Substitutions in an antibody Fv against the antitoxin HicB

The target is the antitoxin HicB from Cytophagales; the sequence used may be one domain of it: MQQATYRVLLRREPEGLYTAMVPSIPGCVTWGETIEEAIAMAREAAEGCLEVYAEKGISIMDDSETFEYSIYLPSTHLTNQAA

The binder is an antibody Fv, numbered sequentially along each chain, and it starts as: VH: DVQLQESGPSLVKPSQTLSLTCSVTGDSVTSTRWSWIRKFPGNRLEYMGFVKHDGNPYYNPSLKSRISITRDTSKNQYYLDLNSVTTEDTATYYCANRTLDYWGQGTLVTVSA VL: DIVLTQSPATLSVTPGNSVSLSCRASQSVGFNLHWYQQKSHESPRLLIKYVATRVSGIPSRFSGSGSGTDFTLSINSVETEDFGMYFCQQSLTPLYTFGGGTKLEIK

In silico complex, binder last:
């Protein structure tokens, strides 16, 4: 049986909390105080979001064909960094 | 099932500290974060803050100078202290779990001379 | 702070009829919007989480919809036990905020 897969991106916040987002589900953002909780909250949020999109007839693609790459940018648009 | 119960005085004089206890059963105060919320006359709800599973707090910025949220793991309780109260702090105070799906019964605290 | 504005403030309805309650956020909260019921002298009761997911034990006549900034709680065929206050709440940030509430009362 095939299951849909969704990436969860986590960001550690200054308060010591974690923001979680599900990039392939628009607007699916939540948070938790641990990585494990943030993932659990993202699962709950994703289930709710997908139910709403399905009711609206909006198709959401999962991450089975998603590729991830990080790019490096110069610091000219951020705070100055030592050379 | 998680159950929460608020306790403390129902009357506090202005300039004093309002101190409340939440007793938790069916779960540990160290397993997750635990919240304080209050409801003013006129039905306005205000989230006051929480104590994290590690004992560190998060406070509503509007209250940060006056509020303390702490816990006692041996008693499975957590606490609200609100300093320098005024009549504007009269409200029903609730404790609740992390997702606000379990609430205590609430306790009315009146601030009056 | 994310401000949640609920309308109407009071909604009078005859049992058996259907109603819709509105919650509008001052900025997008995505799907981090939840609905509570509070009857007199009771604690708030969570009805719907993440816009549309009914909590276990909540009757199917309650449903939620919306996203971003505009959200609706619908009650199909209101029953007498449904009268009371309804609040929306956002959880996008650790500083949770609540709407001002809608009072559902008998017409």
């Amino acid at each position: 049986m095939q299951q849909a897969t969704y990436r969860v991106l986590l960001r550690r916040e200054p308060e010591g909390l974690y923001t979680a987002m599900v990039p392939s589900i628009p607007g699916c953002v939540t948070w938790g105080e641990t990585i494990e909780e943030a993932i659990a909250m993202a699962r709950e949020a994703a289930e709710g979001c997908l139910e709403v999109y399905a009711e609206k007839g909006i198709s959401i693609m999962d991450d089975s064909e998603t590729f991830e790459y990080s790019i490096y940018l110069p610091s000219t648009h951020l705070t100055n960094q030592a050379a | 099932d998680v159950q929460l119960q608020e306790s403390g005085p129902s009357l506090v004089k202005p300039s004093q500290t309002l101190s409340l206890t939440c007793s938790v059963t069916g779960d540990s105060v160290t397993s997750t974060r635990w919240s304080w919320i209050r409801k003013f006359p006129g039905n306005r709800l205000e989230y006051m803050g929480f104590v994290k599973h590690d004992g560190n707090p998060y406070y509503n910025p509007s209250l940060k100078s006056r509020i303390s949220i702490t816990r006692d793991t041996s008693k499975n309780q957590y606490y609200l202290d609100l300093n320098s109260v005024t009549t504007e702090d009269t409200a029903t105070y609730y404790c609740a779990n992390r997702t606000l799906d379990y609430w205590g019964q609430g306790t009315l605290v009146t601030v009056s001379a | 702070d994310i401000v949640l504005t609920q309308s109407p403030a009071t909604l009078s309805v005859t049992p058996g009829n259907s109603v819709s309650l509105s919650c509008r956020a001052s900025q997008s909260v995505g799907f981090n919007l939840h609905w509570y019921q509070q009857k007199s002298h009771e604690s708030p009761r969570l009805l719907i989480k993440y816009v549309a997911t009914r909590v276990s034990g909540i009757p199917s006549r309650f449903s939620g919809s919306g996203s971003g900034t505009d959200f609706t709680l619908s009650i199909n065929s209101v029953e007498t036990e449904d009268f009371g206050m309804y609040f929306c709440q956002q959880s996008l940030t650790p500083l949770y905020t609540f709407g001002g509430g809608t009072k559902l009362e008998i017409k």

All structures here are computed models, and every effect on binding is a computed estimate of the interface, not a laboratory measurement.

The first design carries VL Y50F. Tyr50 sits in CDR-L2, where it packs against Glu44 and Ala45 of the target. The substitution is predicted to be helpful, and the design becomes the incumbent. Phe50 rests on the same two target residues. Elsewhere, VL Asn32 picks up a hydrogen bond to target Thr30, while VL Leu92 loses its contact with target Val29. The tyrosine hydroxyl had no hydrogen bond to the target in the starting model, so a likely reason is that a purely nonpolar ring suits this spot better.

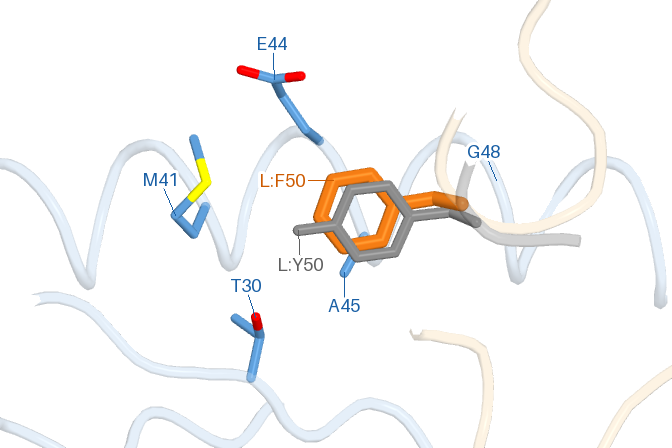
Close-up of VL Y50F, with the old side chain in gray, the new one in orange and target residues Thr30, Met41, Glu44, Ala45 and Gly48 in blue. Dashes in these pictures mark polar contacts in a single prediction; some don't hold up in repeat predictions, and the text doesn't count them.

Next comes VL G30N, in CDR-L1. Gly30 has no side chain and makes only slight contact with target Gly27. This design scores above the incumbent and replaces it, so Asn30 is carried forward with Phe50. In the new model Asn30 lies against Gly27 more fully. The plainest inference is one of size: asparagine offers surface where glycine had almost none.

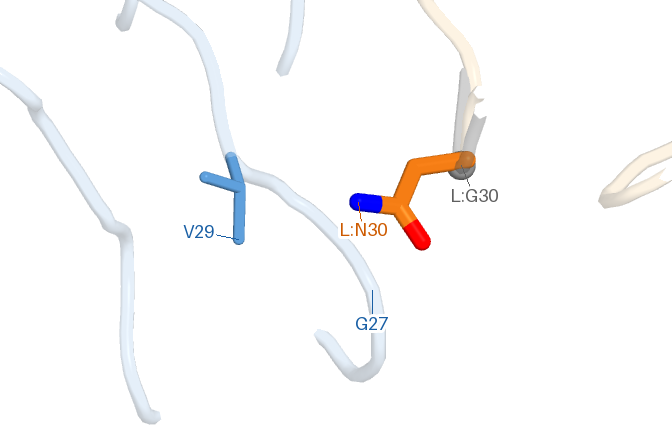
Close-up of VL G30N, with target residues Gly27 and Val29.

The next design tests VL F31V, also in CDR-L1. Phe31 is in contact with four target residues: Gly27, Cys49, Val52 and Tyr53. The substitution is predicted to be deleterious, and the incumbent stays. Val31 keeps only the contact with Cys49. Around it, VH Lys52 loses its packing on target Glu33, VL Asn30 its packing on Gly27, and VL Pro94 its packing on Leu17. Two contacts appear in exchange, VL Lys49 with Glu44 and VL Phe50 with Met41. Valine is nonpolar like phenylalanine but much smaller, so the probable cause is lost contact area.

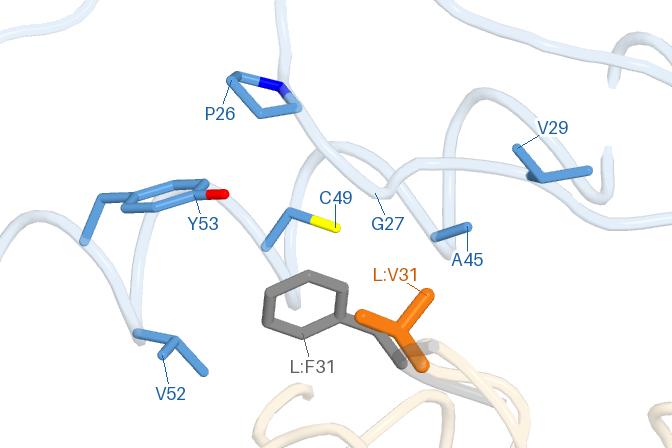
Close-up of VL F31V, with target residues Pro26, Gly27, Val29, Ala45, Cys49, Val52 and Tyr53.

Two substitutions arrive together in the following design, VL A52T in CDR-L2 and VL T93S in CDR-L3. Ala52 packs on target Glu51, and Thr93 lies at the edge of target Trp31 with little contact. The pair scores below the incumbent, and neither change is kept. Thr52 still packs on Glu51, and its side chain adds a hydrogen bond to the backbone of Gly48; Ser93 has the same slight contact with Trp31 as before. Nothing in these contacts accounts for the drop, and the design cannot say which of the two substitutions is responsible.

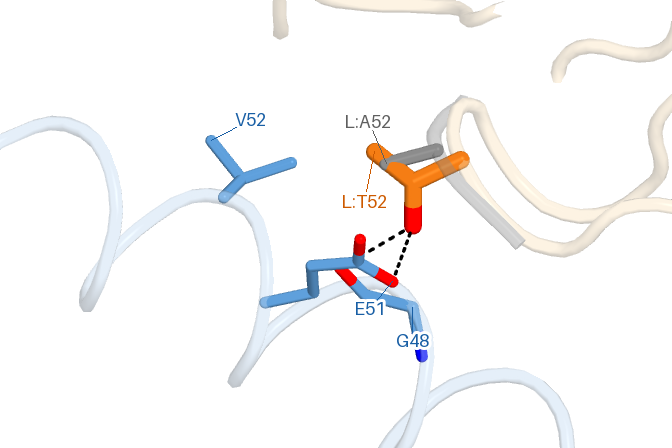
Close-up of VL A52T, with target residues Gly48, Glu51 and Val52.

VL T93G then changes position 93 alone. The residue being replaced is again Thr93, with its marginal contact with Trp31. The substitution is predicted to be neutral, and the incumbent is unchanged. Gly93 has the same marginal contact. Since the threonine side chain had little to do with the target, removing it plausibly costs little.

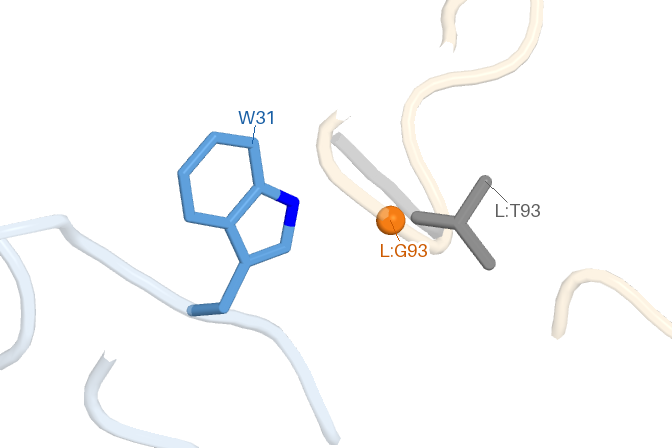
Close-up of VL T93G, with target residue Trp31.

The heavy chain is the next to change, with VH T99N in CDR-H3. Thr99 packs on target Met41. The substitution is predicted to be harmless, neither gaining nor losing appreciably, and Thr99 stays in the incumbent. Asn99 makes light contact with Met41 and Glu44, and the salt bridge from VH Arg98 to target Glu37 is absent from this model. Losing a salt bridge might be expected to hurt, so the contacts do not fully explain the even result.

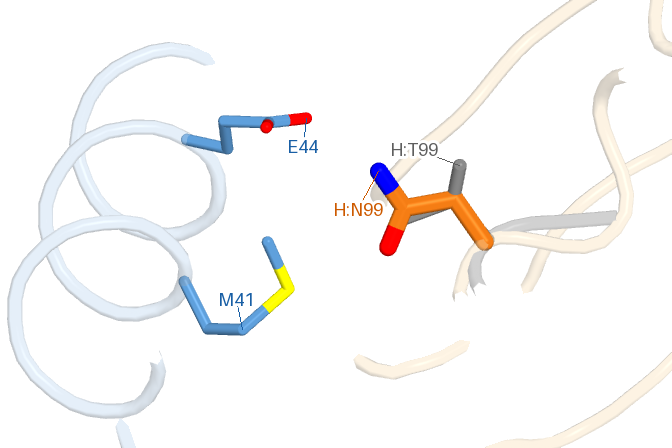
Close-up of VH T99N, with target residues Met41 and Glu44.

VL F50Y puts the original tyrosine back at position 50, now beside Asn30. Phe50 packs on Glu44 and Ala45. This design scores below the incumbent, which keeps its phenylalanine. Tyr50 touches the same two residues, and the only other recorded difference is a hydrogen bond from the VH Lys52 side chain to the backbone of target Glu15. As in the first design, the hydroxyl finds no partner on the target, which may be why it is a burden.

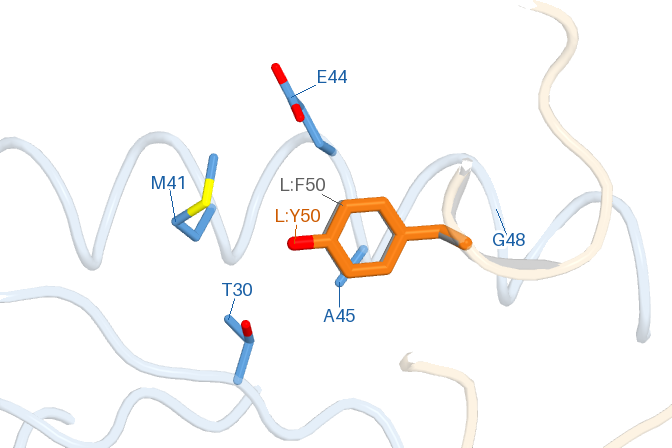
Close-up of VL F50Y beside Asn30, with target residues Thr30, Met41, Glu44, Ala45 and Gly48.

One position along in CDR-L2, the next substitution is VL V51K. Val51 packs on target Val52, one nonpolar side chain against another. The predicted effect is strongly harmful, and the incumbent is retained. The model does not place the binder reliably enough for contacts to be read from it. A charged side chain is a poor match for a valine, which is a reasonable, if unconfirmed, explanation.

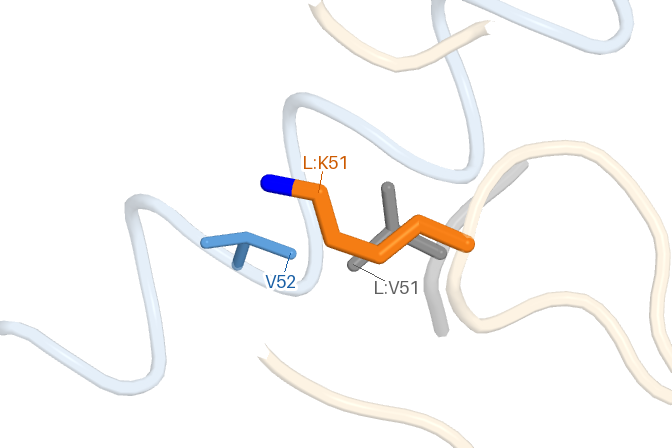
Close-up of VL V51K, with target residue Val52.

VH K52S turns to CDR-H2. Lys52 packs on target Glu33. The substitution is predicted to be beneficial, and Ser52 joins Phe50 and Asn30 in the incumbent. Ser52 makes a hydrogen bond to Glu33. VL Lys49 now packs on Glu44, while VH His53 loses its hydrogen bond to Glu33 and VL Asn30 its packing on Gly27. A small hydroxyl side chain can pair well with a carboxylate, which may be the advantage. Charge alone would have favored lysine, so that account is only partial.

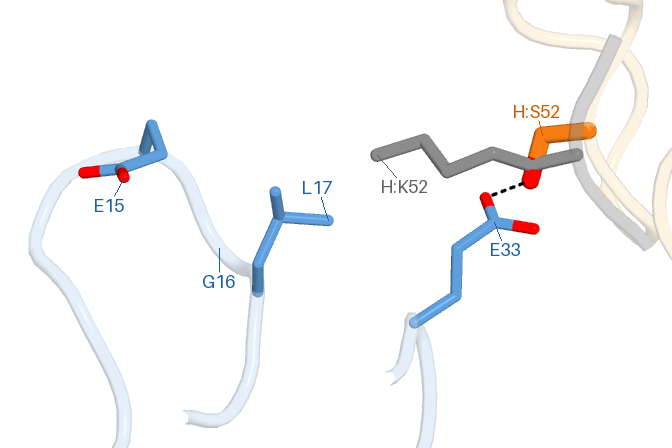
Close-up of VH K52S, with target residues Glu15, Gly16, Leu17 and Glu33.

With Ser52 in place, VL F50Y is tried again. Phe50 still packs on Glu44 and Ala45. The substitution is predicted to be harmful in this setting too, and phenylalanine stays. This time Tyr50 does form a hydrogen bond, to target Thr30, while keeping both packing contacts. On the heavy chain, His53 regains its hydrogen bond to and packing on Glu33, but Ser52 loses its own hydrogen bond to that residue. The new bond at position 50 evidently does not make up for whatever the hydroxyl costs in the prediction.

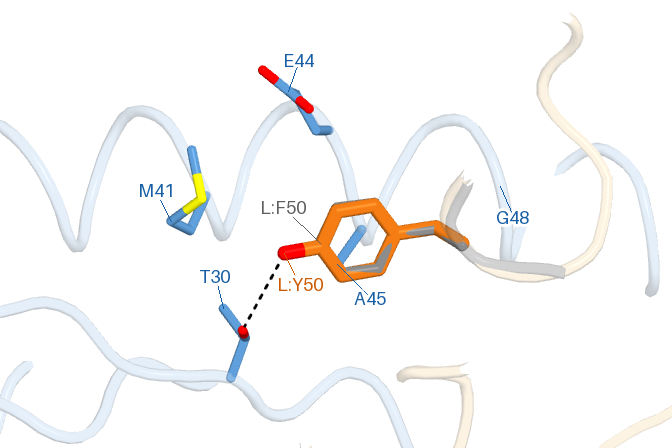
Close-up of VL F50Y beside VH Ser52, with target residues Thr30, Met41, Glu44, Ala45 and Gly48.

The following design combines VH T99K in CDR-H3 with VL L92M in CDR-L3. Thr99 packs on target Met41, and Leu92 makes slight contact with Trp31. Together they score above the incumbent, and both are carried forward. Lys99 keeps the contact with Met41 and adds a salt bridge with Glu44, whereas Met92 touches Trp31 as lightly as leucine did. VH Phe50 gains packing on Glu33, and VL Lys49 loses its packing on Glu44. The opposite charges of Lys99 and Glu44 offer a natural explanation, but the two substitutions were never separated, so the gain belongs to the pair.

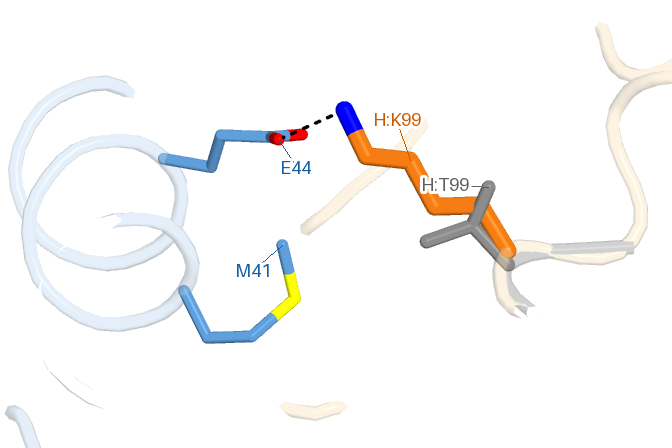
Close-up of VH T99K, with target residues Met41 and Glu44.

VL F31S returns to CDR-L1. Phe31 is again in contact with Gly27, Cys49, Val52 and Tyr53. The substitution is predicted to be deleterious, and Phe31 remains. Ser31 makes a hydrogen bond between its own backbone and that of Gly27, but the packing of the old ring is gone, as is the contact of VH Phe50 with Glu33. Serine is both small and polar, so it probably cannot replace the nonpolar surface that phenylalanine supplied.

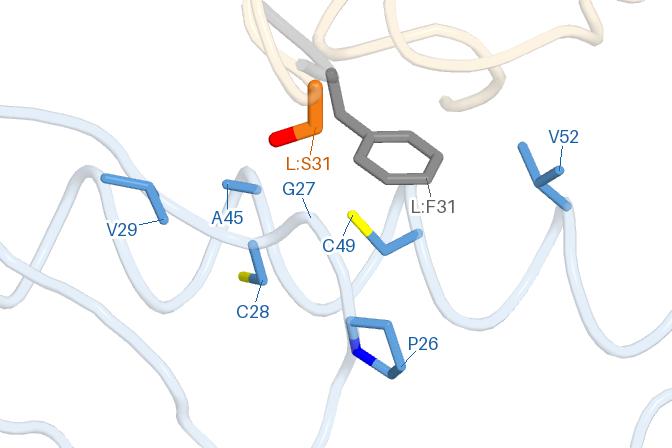
Close-up of VL F31S, with target residues Pro26, Gly27, Cys28, Val29, Ala45, Cys49 and Val52.

At position 50 of the light chain, the next substitution is F50L. Phe50 packs on Glu44 and Ala45. The design falls far below the incumbent, which is kept. Leu50 holds on to Glu44 but not Ala45. Also missing are the packing of VH Arg98 on Glu37, the hydrogen bond of VL Asn32 to Thr30 and the packing of VL Ala52 on Glu51. Leucine is nonpolar but has no aromatic ring, which suggests that the ring itself matters here.

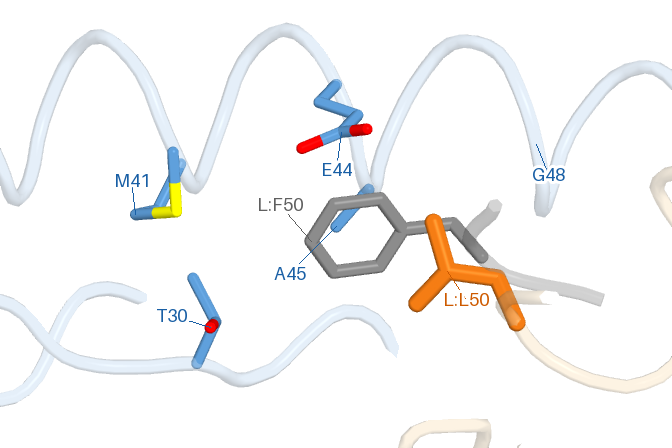
Close-up of VL F50L, with target residues Thr30, Met41, Glu44, Ala45 and Gly48.

VH S52I alters CDR-H2 once more. Ser52 has its hydrogen bond to Glu33. This substitution is predicted to be harmful, and serine stays. Ile52 packs on Glu33 without a hydrogen bond. VH Arg98 gains packing on Trp31 and a hydrogen bond from its side chain to the Trp31 backbone, while VH Phe50 loses its contact with Glu33. An aliphatic side chain cannot hydrogen-bond to the carboxylate, and that is the likeliest shortcoming.

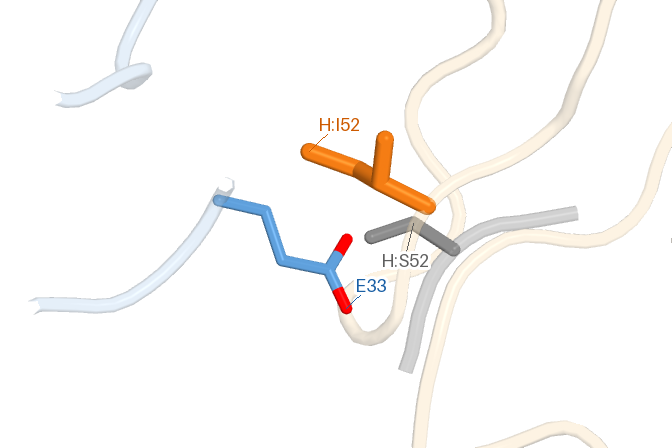
Close-up of VH S52I, with target residue Glu33.

VL F50Y appears again, now with VH Lys99 and VL Met92 present. Phe50 packs on Glu44 and Ala45 as before. The design scores below the incumbent, and Phe50 is retained. Tyr50 makes the same two contacts, and no other contact changes. The added hydroxyl is the only chemical difference, so its polarity, with no partner on the target, is the probable cause.

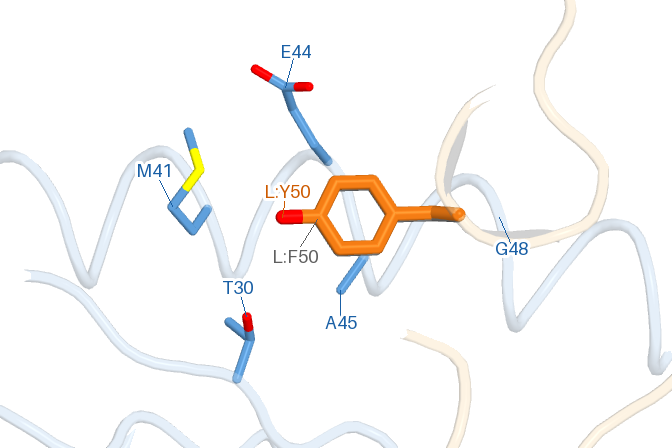
Close-up of VL F50Y beside VH Lys99 and VL Met92, with target residues Thr30, Met41, Glu44, Ala45 and Gly48.

The best design overall is therefore the one that took in VH T99K and VL L92M. It differs from the start by VH K52S and T99K and by VL G30N, Y50F and L92M, and it is predicted to be far better than the starting Fv, with a confidently modelled interface. Its sequence is: VH: DVQLQESGPSLVKPSQTLSLTCSVTGDSVTSTRWSWIRKFPGNRLEYMGFVSHDGNPYYNPSLKSRISITRDTSKNQYYLDLNSVTTEDTATYYCANRKLDYWGQGTLVTVSA VL: DIVLTQSPATLSVTPGNSVSLSCRASQSVNFNLHWYQQKSHESPRLLIKFVATRVSGIPSRFSGSGSGTDFTLSINSVETEDFGMYFCQQSMTPLYTFGGGTKLEIK

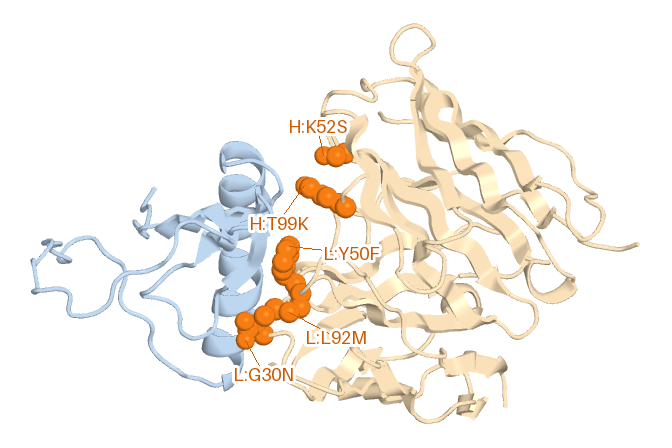
The whole final complex, with the target in pale blue, the binder in pale orange and the side chains that differ from the start as orange spheres.

What the predictions favor against this target is, first, an aromatic, nonpolar side chain at VL position 50, against Glu44 and Ala45. Phenylalanine outscores tyrosine in every background tried, even when tyrosine gains a hydrogen bond, and leucine is much worse. VL position 31 also calls for phenylalanine, which covers Gly27, Cys49, Val52 and Tyr53; valine and serine both give up most of that contact. VL position 51 should stay nonpolar against Val52, and lysine there is the change to avoid most firmly.

The target's acidic residues reward polar or positively charged partners, but not interchangeably. At VH position 52, facing Glu33, serine is favored over both lysine and isoleucine. At VH position 99, asparagine merely matches threonine, while lysine reaches Glu44 and is favored, though only in company with VL L92M. VH Arg33 and Arg98 form salt bridges with Glu37 in the final model, and Arg33 also pairs with Glu33; neither arginine was varied, so their importance is inferred from contacts alone.

Around Trp31, VL Pro94 and Tyr96 supply packing and the backbone of VL Ser91 a hydrogen bond, all likewise untested. VL position 93 tolerates glycine. Asparagine at VL position 30 is favored over glycine, although its contact with Gly27 comes and goes between models. Threonine at VL position 52 is best treated with caution, since it was tried only alongside T93S. A new hydrogen bond is no guarantee of a better design: at VL positions 31 and 50, one appears in designs that still score below the incumbent.